# Shaping a minibinder to a Blastocystis glutaredoxin domain

The first residue of the target chain, a methionine, lies within the binding site, close to a hydrophobic patch bordered by charged side chains. The target is a glutaredoxin domain-containing protein from Blastocystis, possibly just one domain of it, and the binder is a helical miniprotein of 94 residues.

Target sequence: MDYCILLTSNLDSRYLNNVNMLKTYFENRGIPYDEIDGAESKNRKLRDILMKVAVDNGGKAEYPSLFIMRSNRNIQFVGNWHRIQMILDNDCISPEDLKKMPEVYTFGRYFRDIL

Starting binder: SEEEEVIEEGERLFAEVEALIKEVEDDPDDEELAALIEELKETVRQFQKLDFRLEFEDDEEEKEEMIETLRELVEEIRGIMREIRRALKRSRGS

All structures and outcomes here are computed, so they describe predicted binding and not measurements. Each trial mutates the best binder so far, called the parent sequence, and is compared with it.

At the start, the binder's second helix lies across the site. Its K41, V44, R45 and Q48 gather around target M1, its F52 and F56 meet the hydrophobic patch, and salt bridges reach target D34, K45 and R73.

## The second helix and its charged borders

Trial 1 changes K to I at position 49, F to Y at 52, E to D at 55 and D to Y at 58, and is predicted to bind far more weakly. Binder Y52 keeps target L46 and M69 but loses I5 and I75, perhaps because its hydroxyl suits the nonpolar patch poorly. The hydrogen bond from position 49 to the target's Y33 backbone and the salt bridge from 58 to target K45 also disappear, while D55 still pairs with target R73.

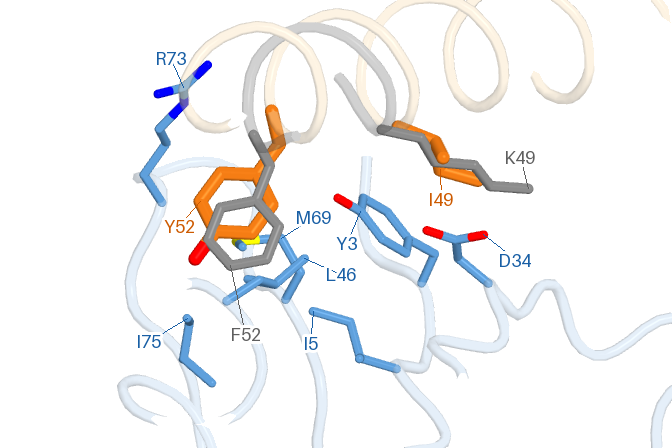
F to Y at position 52 and K to I at 49 near target Y3, I5, D34 and L46, with old side chains gray, new ones orange and target residues blue. Only one of the repeated predictions is pictured each time, with dashes for its possible hydrogen bonds; the discussion ignores those that don't recur across predictions.

Trial 2, K to F at position 41 with E to Q at 55, underperforms in silico. The new ring rests on target M1 as the lysine did, but neutral Q55 only grazes target R73. The missing salt bridge is a plausible cost, though the two mutations are not separated.

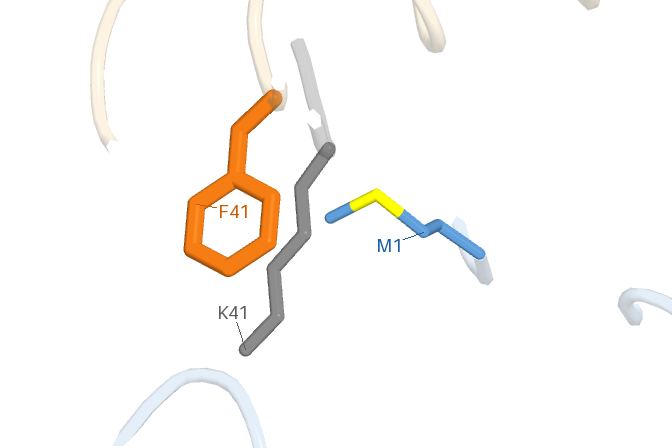
K to F at position 41, beside target M1.

In trial 3, D to E at position 51 and R to Q at 71 are predicted to be harmless, without a gain, so the parent sequence stays. The longer acid keeps the salt bridge to target R73 and also lies against its side chain. Position 71, in the third helix, makes no lasting target contact.

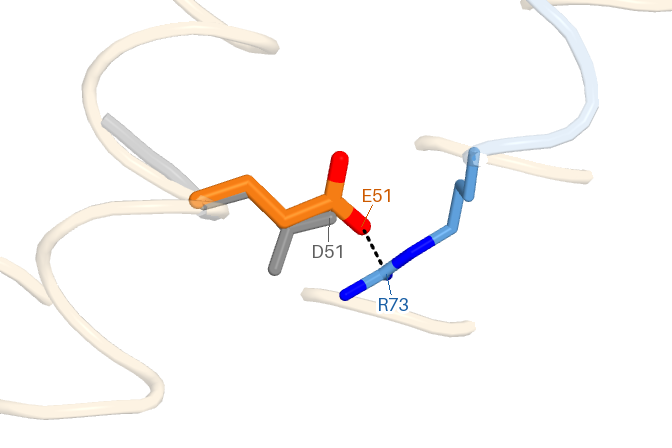
D to E at position 51, beside target R73.

Trial 4 combines V to E at position 44, K to R at 49, F to A at 52 and F to Y at 56, and comes out far behind in the prediction. The binder cannot be placed reliably, so its new contacts are unknown. Removing the ring from the hydrophobic patch and putting a charge beside target M1 could both contribute.

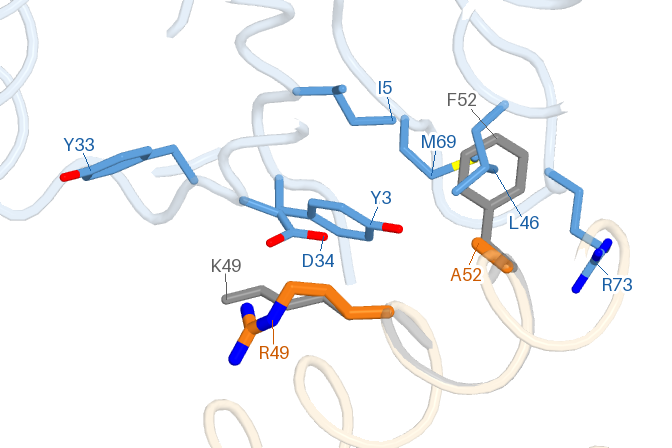
F to A at position 52 and K to R at 49, laid onto the earlier pose near target Y3, D34, L46 and M69.

R to Q at position 53 and D to W at 58, in trial 5, are predicted to be harmful. Binder R53 had paired with target D34 and hydrogen-bonded to the E35 backbone, whereas Q53 leans on target L46. W58, in the loop after the helix, lets go of target K45. The binder shifts, possibly because both charge pairs had helped to position it.

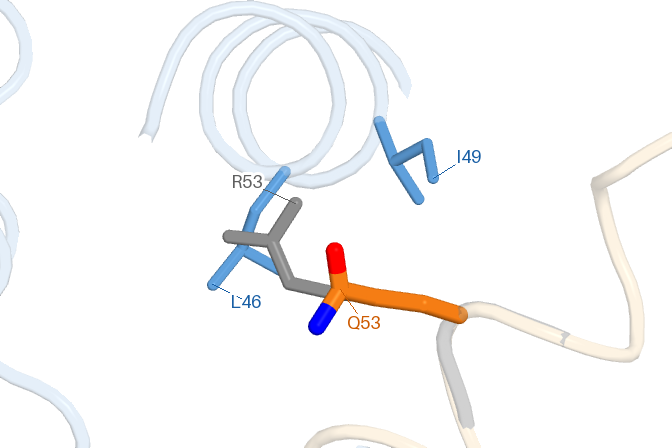
R to Q at position 53 near target L46 and I49, with the old binder laid onto the new pose.

Trial 6 makes E to Q at position 18, F to H at 52 and F to Y at 56, and is predicted to bind more weakly. Binder Y56 preserves the contacts with target K45, L46 and I49, and position 18 still just brushes target M1. The smaller, more polar H52 loses target I5 and I75, making it the likeliest cause.

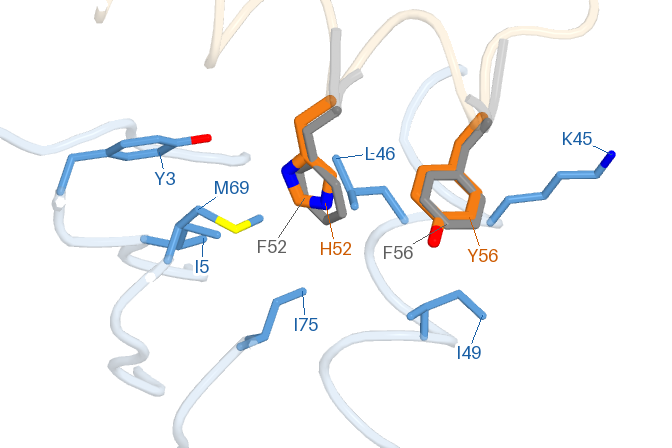
F to H at position 52 and F to Y at 56, near target I5, K45, L46, I49 and I75.

Trial 7 brings D to Y at position 51, F to I at 52, R to T at 53 and D to M at 58, a set predicted to be very damaging. The salt bridges these positions made to target R73, D34 and K45 give way to simple packing, and binder I52 falls short of target I5. In the shifted pose, binder R45 and K49 pair with target D34, but R45 and Q48 come away from target M1.

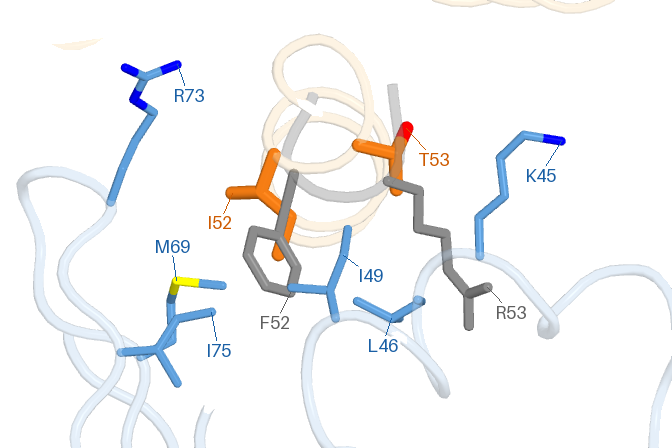
F to I at position 52 and R to T at 53 near target K45, L46, I49 and M69, with the old binder laid onto the new pose.

## Around the target's N-terminus

Trial 8, F to I at position 14 and Q to M at 48, is predicted to bind more tightly and becomes the parent sequence. Binder Q48 had touched target M1 and hydrogen-bonded to its backbone; the flexible, nonpolar M48 settles against target Y3 and S71 instead. I14 makes only glancing contact, but nearby V17 and E18 now meet target M1, and E18 hydrogen-bonds to target S71. Together the mutations seem to bring the first helix into the interface.

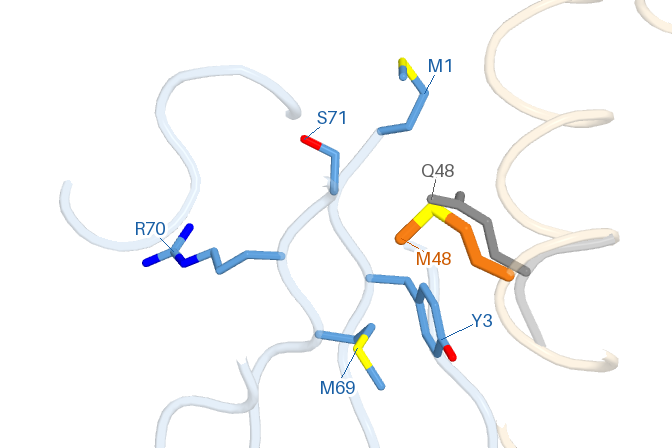
Q to M at position 48, near target M1, Y3, M69 and S71.

## The hydrophobic patch and its rim

With K to N at position 41, F to Y at 52 and F to L at 56, trial 9 underperforms badly in silico. Binder Y52 again misses target I5, L56 loses target K45, and N41 scarcely reaches target M1. The hydrogen bonds from binder K49 and R53 to the target backbone also vanish, suggesting that the disturbance spreads along the helix.

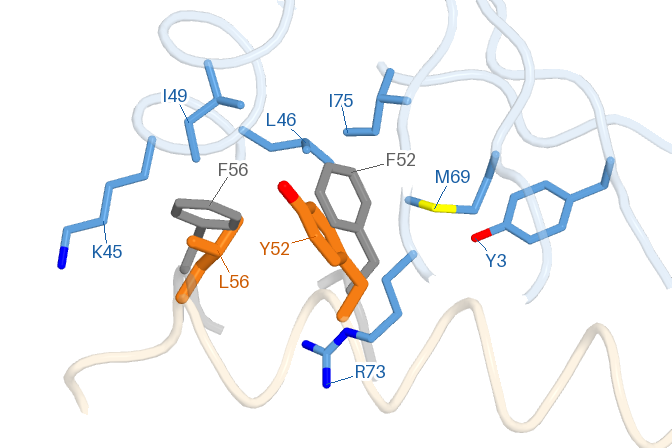
F to Y at position 52 and F to L at 56, near target K45, L46, I49 and M69.

Trial 10 changes E to I at position 18, D to Q at 51 and F to V at 52, and falls far behind in the prediction. Valine is nonpolar but short, and retains only target L46, so hydrophobicity alone appears insufficient here. The hydrogen bond from position 18 to target S71 and the salt bridge from 51 to target R73 are lost too.

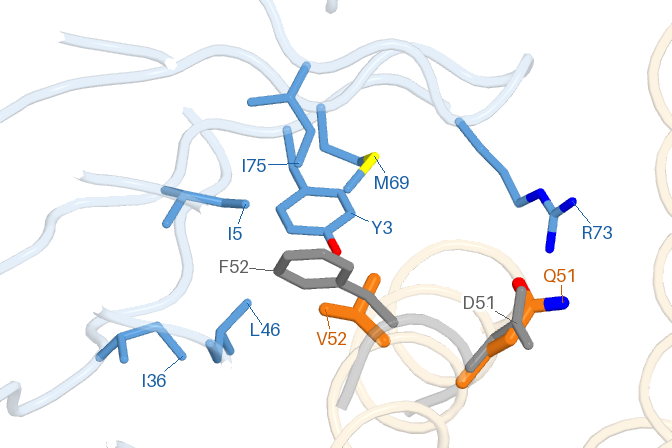
F to V at position 52 and D to Q at 51, near target I5, L46, M69 and R73.

In trial 11, E to D at position 11, L to V at 13 and F to V at 56 are predicted to be advantageous, and all pass into the parent sequence. Binder D11 keeps a salt bridge to target R73, and position 13 stays off the target. V56 holds target K45 and L46 but gives up I49, which binder F52 now reaches, while binder R53 loses its backbone hydrogen bond. The smaller neighbor may let F52 sit better, though no mutation is tested alone.

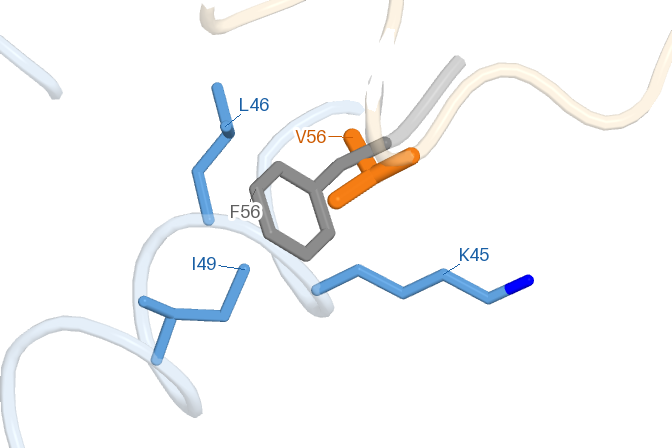
F to V at position 56, near target K45, L46 and I49.

Trial 12 introduces E to K at position 18, F to K at 52, R to S at 53 and D to E at 58, and is predicted to bind much more weakly. In the parent sequence, F52 spans target I5, I36, L46, I49, L50, M69 and I75. Lysine keeps only L46 and M69 and brings a charge to a nonpolar surface, while S53 abandons target D34. Binder K18 and E58 preserve the earlier interactions, so they are less suspect.

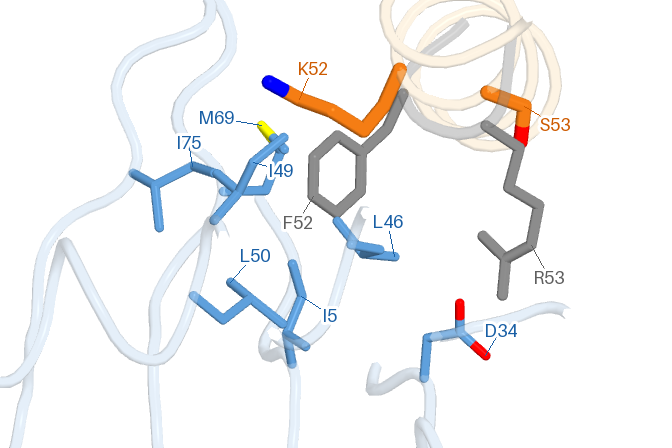
F to K at position 52 and R to S at 53, near target I5, D34, L46 and M69.

E to I at position 18, K to I at 49, F to Y at 52 and E to Y at 55 are predicted to be strongly harmful in trial 13. Binder Y52 loses target I5, I36, I49 and L50, echoing the earlier tyrosine variants, and I18 cannot hydrogen-bond to target S71. Position 49 still meets target Y3 and D34, and position 55 has no stable contact before or after.

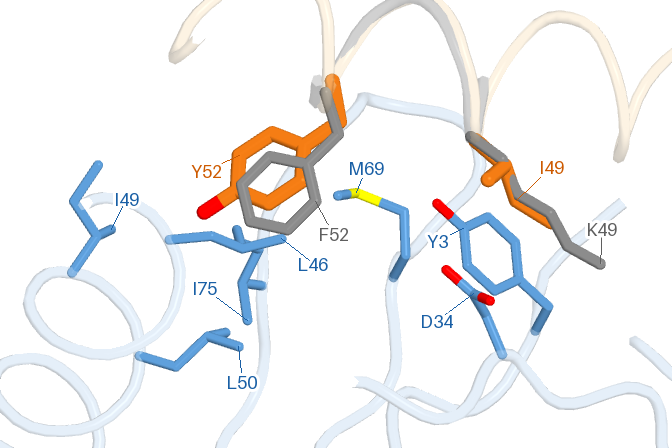
F to Y at position 52 and K to I at 49, near target Y3, D34, L46 and L50.

Trial 14, D to W at position 51 and F to L at 52, comes out behind in the prediction. Leucine retains target L46, M69 and I75 but covers less of the patch than the ring did. Binder W51 lies against target M69 and R73 without the salt bridge, and binder R53 trades target D34 for a hydrogen bond to target N43. The added packing apparently does not repay these losses.

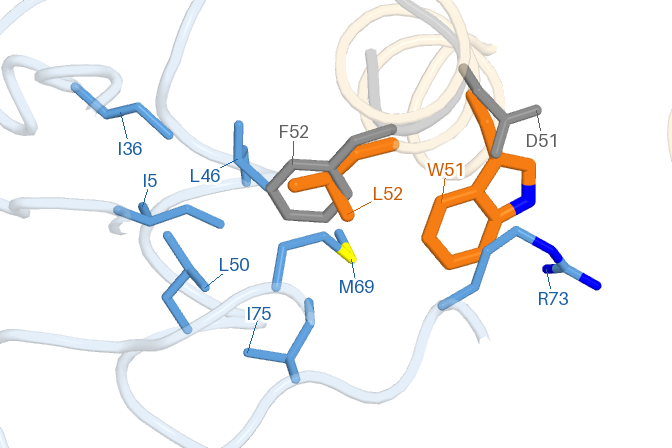
F to L at position 52 and D to W at 51, near target I5, L46, M69 and R73.

## The edges of the site

Trial 15 makes I to Y at position 7, I to A at 37, D to E at 51 and M to K at 66. It outperforms the parent sequence in silico and replaces it. Binder E51 maintains the salt bridge to target R73, Y7 only skims R73 where I7 had a backbone hydrogen bond, and positions 37 and 66 stay clear of the target. These contacts do not explain the gain, and E51 brought no evident benefit in trial 3.

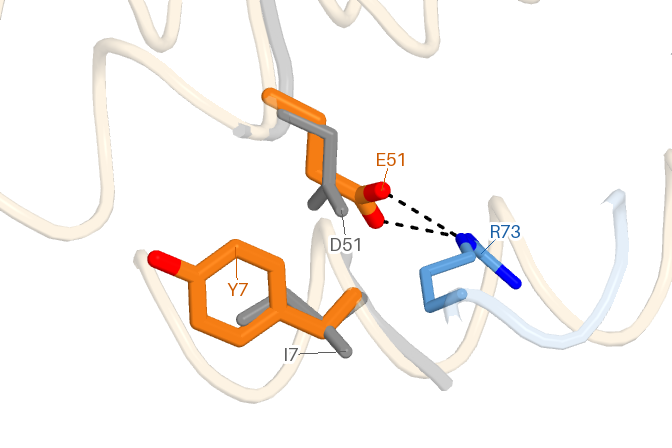
D to E at position 51 and I to Y at 7, beside target R73.

In trial 16, E to K at position 18, L to I at 50, V to Y at 56 and L to M at 70 are predicted to be tolerated, with no clear gain, and are not kept. Binder Y56 takes target I49 back from F52, and K18 touches target M1 and hydrogen-bonds to S71. Positions 50 and 70 do not engage the target. Position 56 thus seems to accept large and small side chains.

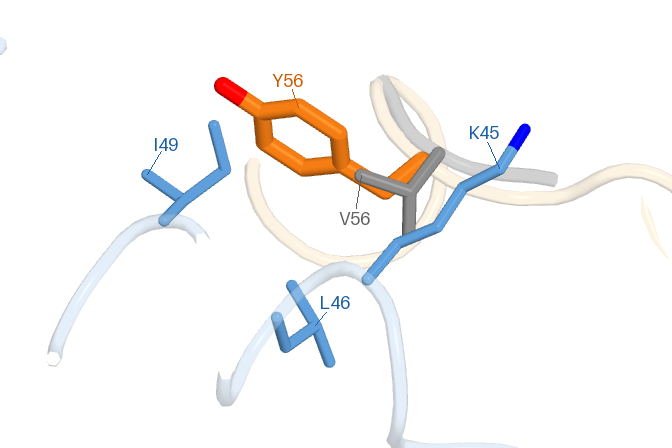
V to Y at position 56, near target K45, L46 and I49.

Trial 17, E to K at position 25 and K to A at 41, comes out about level in the prediction and is set aside. Binder K25 only brushes target D113, and A41 gives up most of the lysine's contact with target M1, which suggests that this contact contributes little.

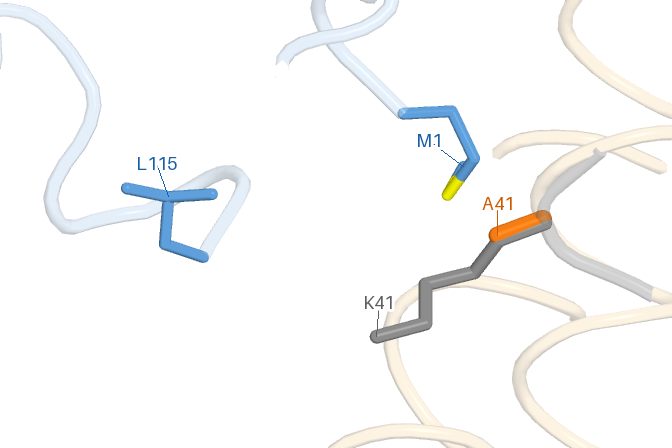
K to A at position 41, near target M1 and L115.

Trial 18 pairs K to A at position 41 with E to A at 68, and is predicted to bind about as tightly as the parent sequence, which stays. Position 68 has no lasting target contact, and A41 again barely reaches target M1, supporting the idea that the lysine is dispensable.

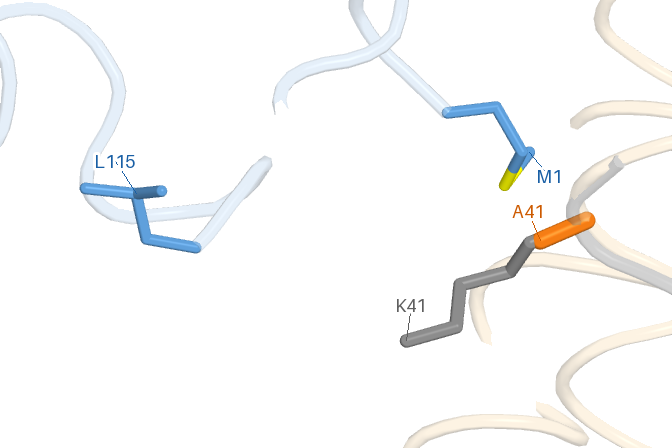
K to A at position 41, with target M1 and L115 alongside.

In trial 19, R to H at position 45 and M to A at 48 are predicted to be damaging. Binder R45 had lain across target M1, Y3 and P32 and hydrogen-bonded to the backbones of D2 and I114. The shorter H45 loses M1 and both bonds, keeping Y3 and P32 and bonding to the target's Y33 backbone instead. A48 no longer reaches target S71, and binder V17, K49 and F52 also lose contacts. Reach seems to matter at one or both positions.

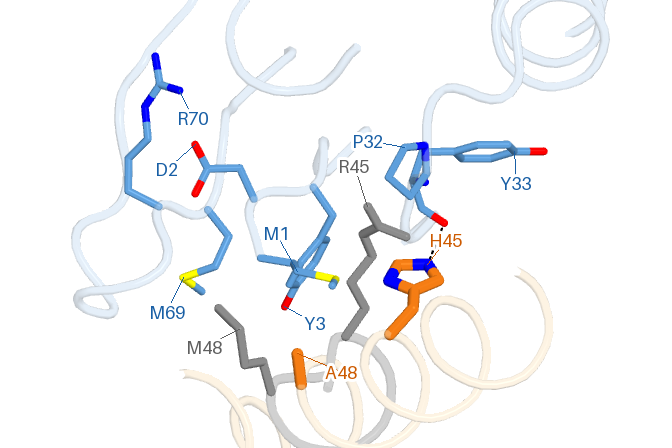
R to H at position 45 and M to A at 48, near target M1, D2, Y3, P32 and Y33.

## What the target asks of a binder

The best design is that of trial 15, which also carries the mutations of trials 8 and 11. Its interface is modelled confidently, and it is predicted to bind far more tightly than the starting binder.

Final binder: SEEEEVYEEGDRVIAEVEALIKEVEDDPDDEELAALAEELKETVRQFMKLEFRLEVEDDEEEKEEKIETLRELVEEIRGIMREIRRALKRSRGS

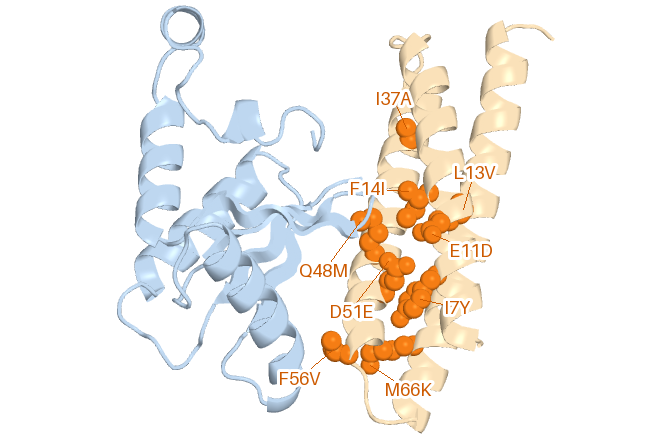
The whole final complex, with the target pale blue, the binder pale orange and side chains that differ from the start as orange spheres.

Above all, the predictions favor phenylalanine at binder position 52, spread over the patch around target I5, L46, M69 and I75. Every variant replacing it falls behind, although each carries other mutations too. Beside it, valine at 56 belongs to the best design, and tyrosine appears acceptable.

Near the target's N-terminus, the predictions favor long side chains: arginine at binder position 45 to reach the target backbone, and methionine at 48 against target Y3 and S71. Binder V17, E18 and V44 flank target M1, K49 hydrogen-bonds to the target's Y33 backbone, and position 41 can shrink to alanine.

Around the rim they favor complementary charges, with acids at binder positions 11 and 51 facing target R73, arginine at 53 facing target D34, and an acid at 58 facing target K45. The changes to avoid, on this computed evidence, are smaller, polar or charged residues at 52, shortening 45 and 48 together, and trading the salt bridges at 51, 53 and 58 for uncharged side chains.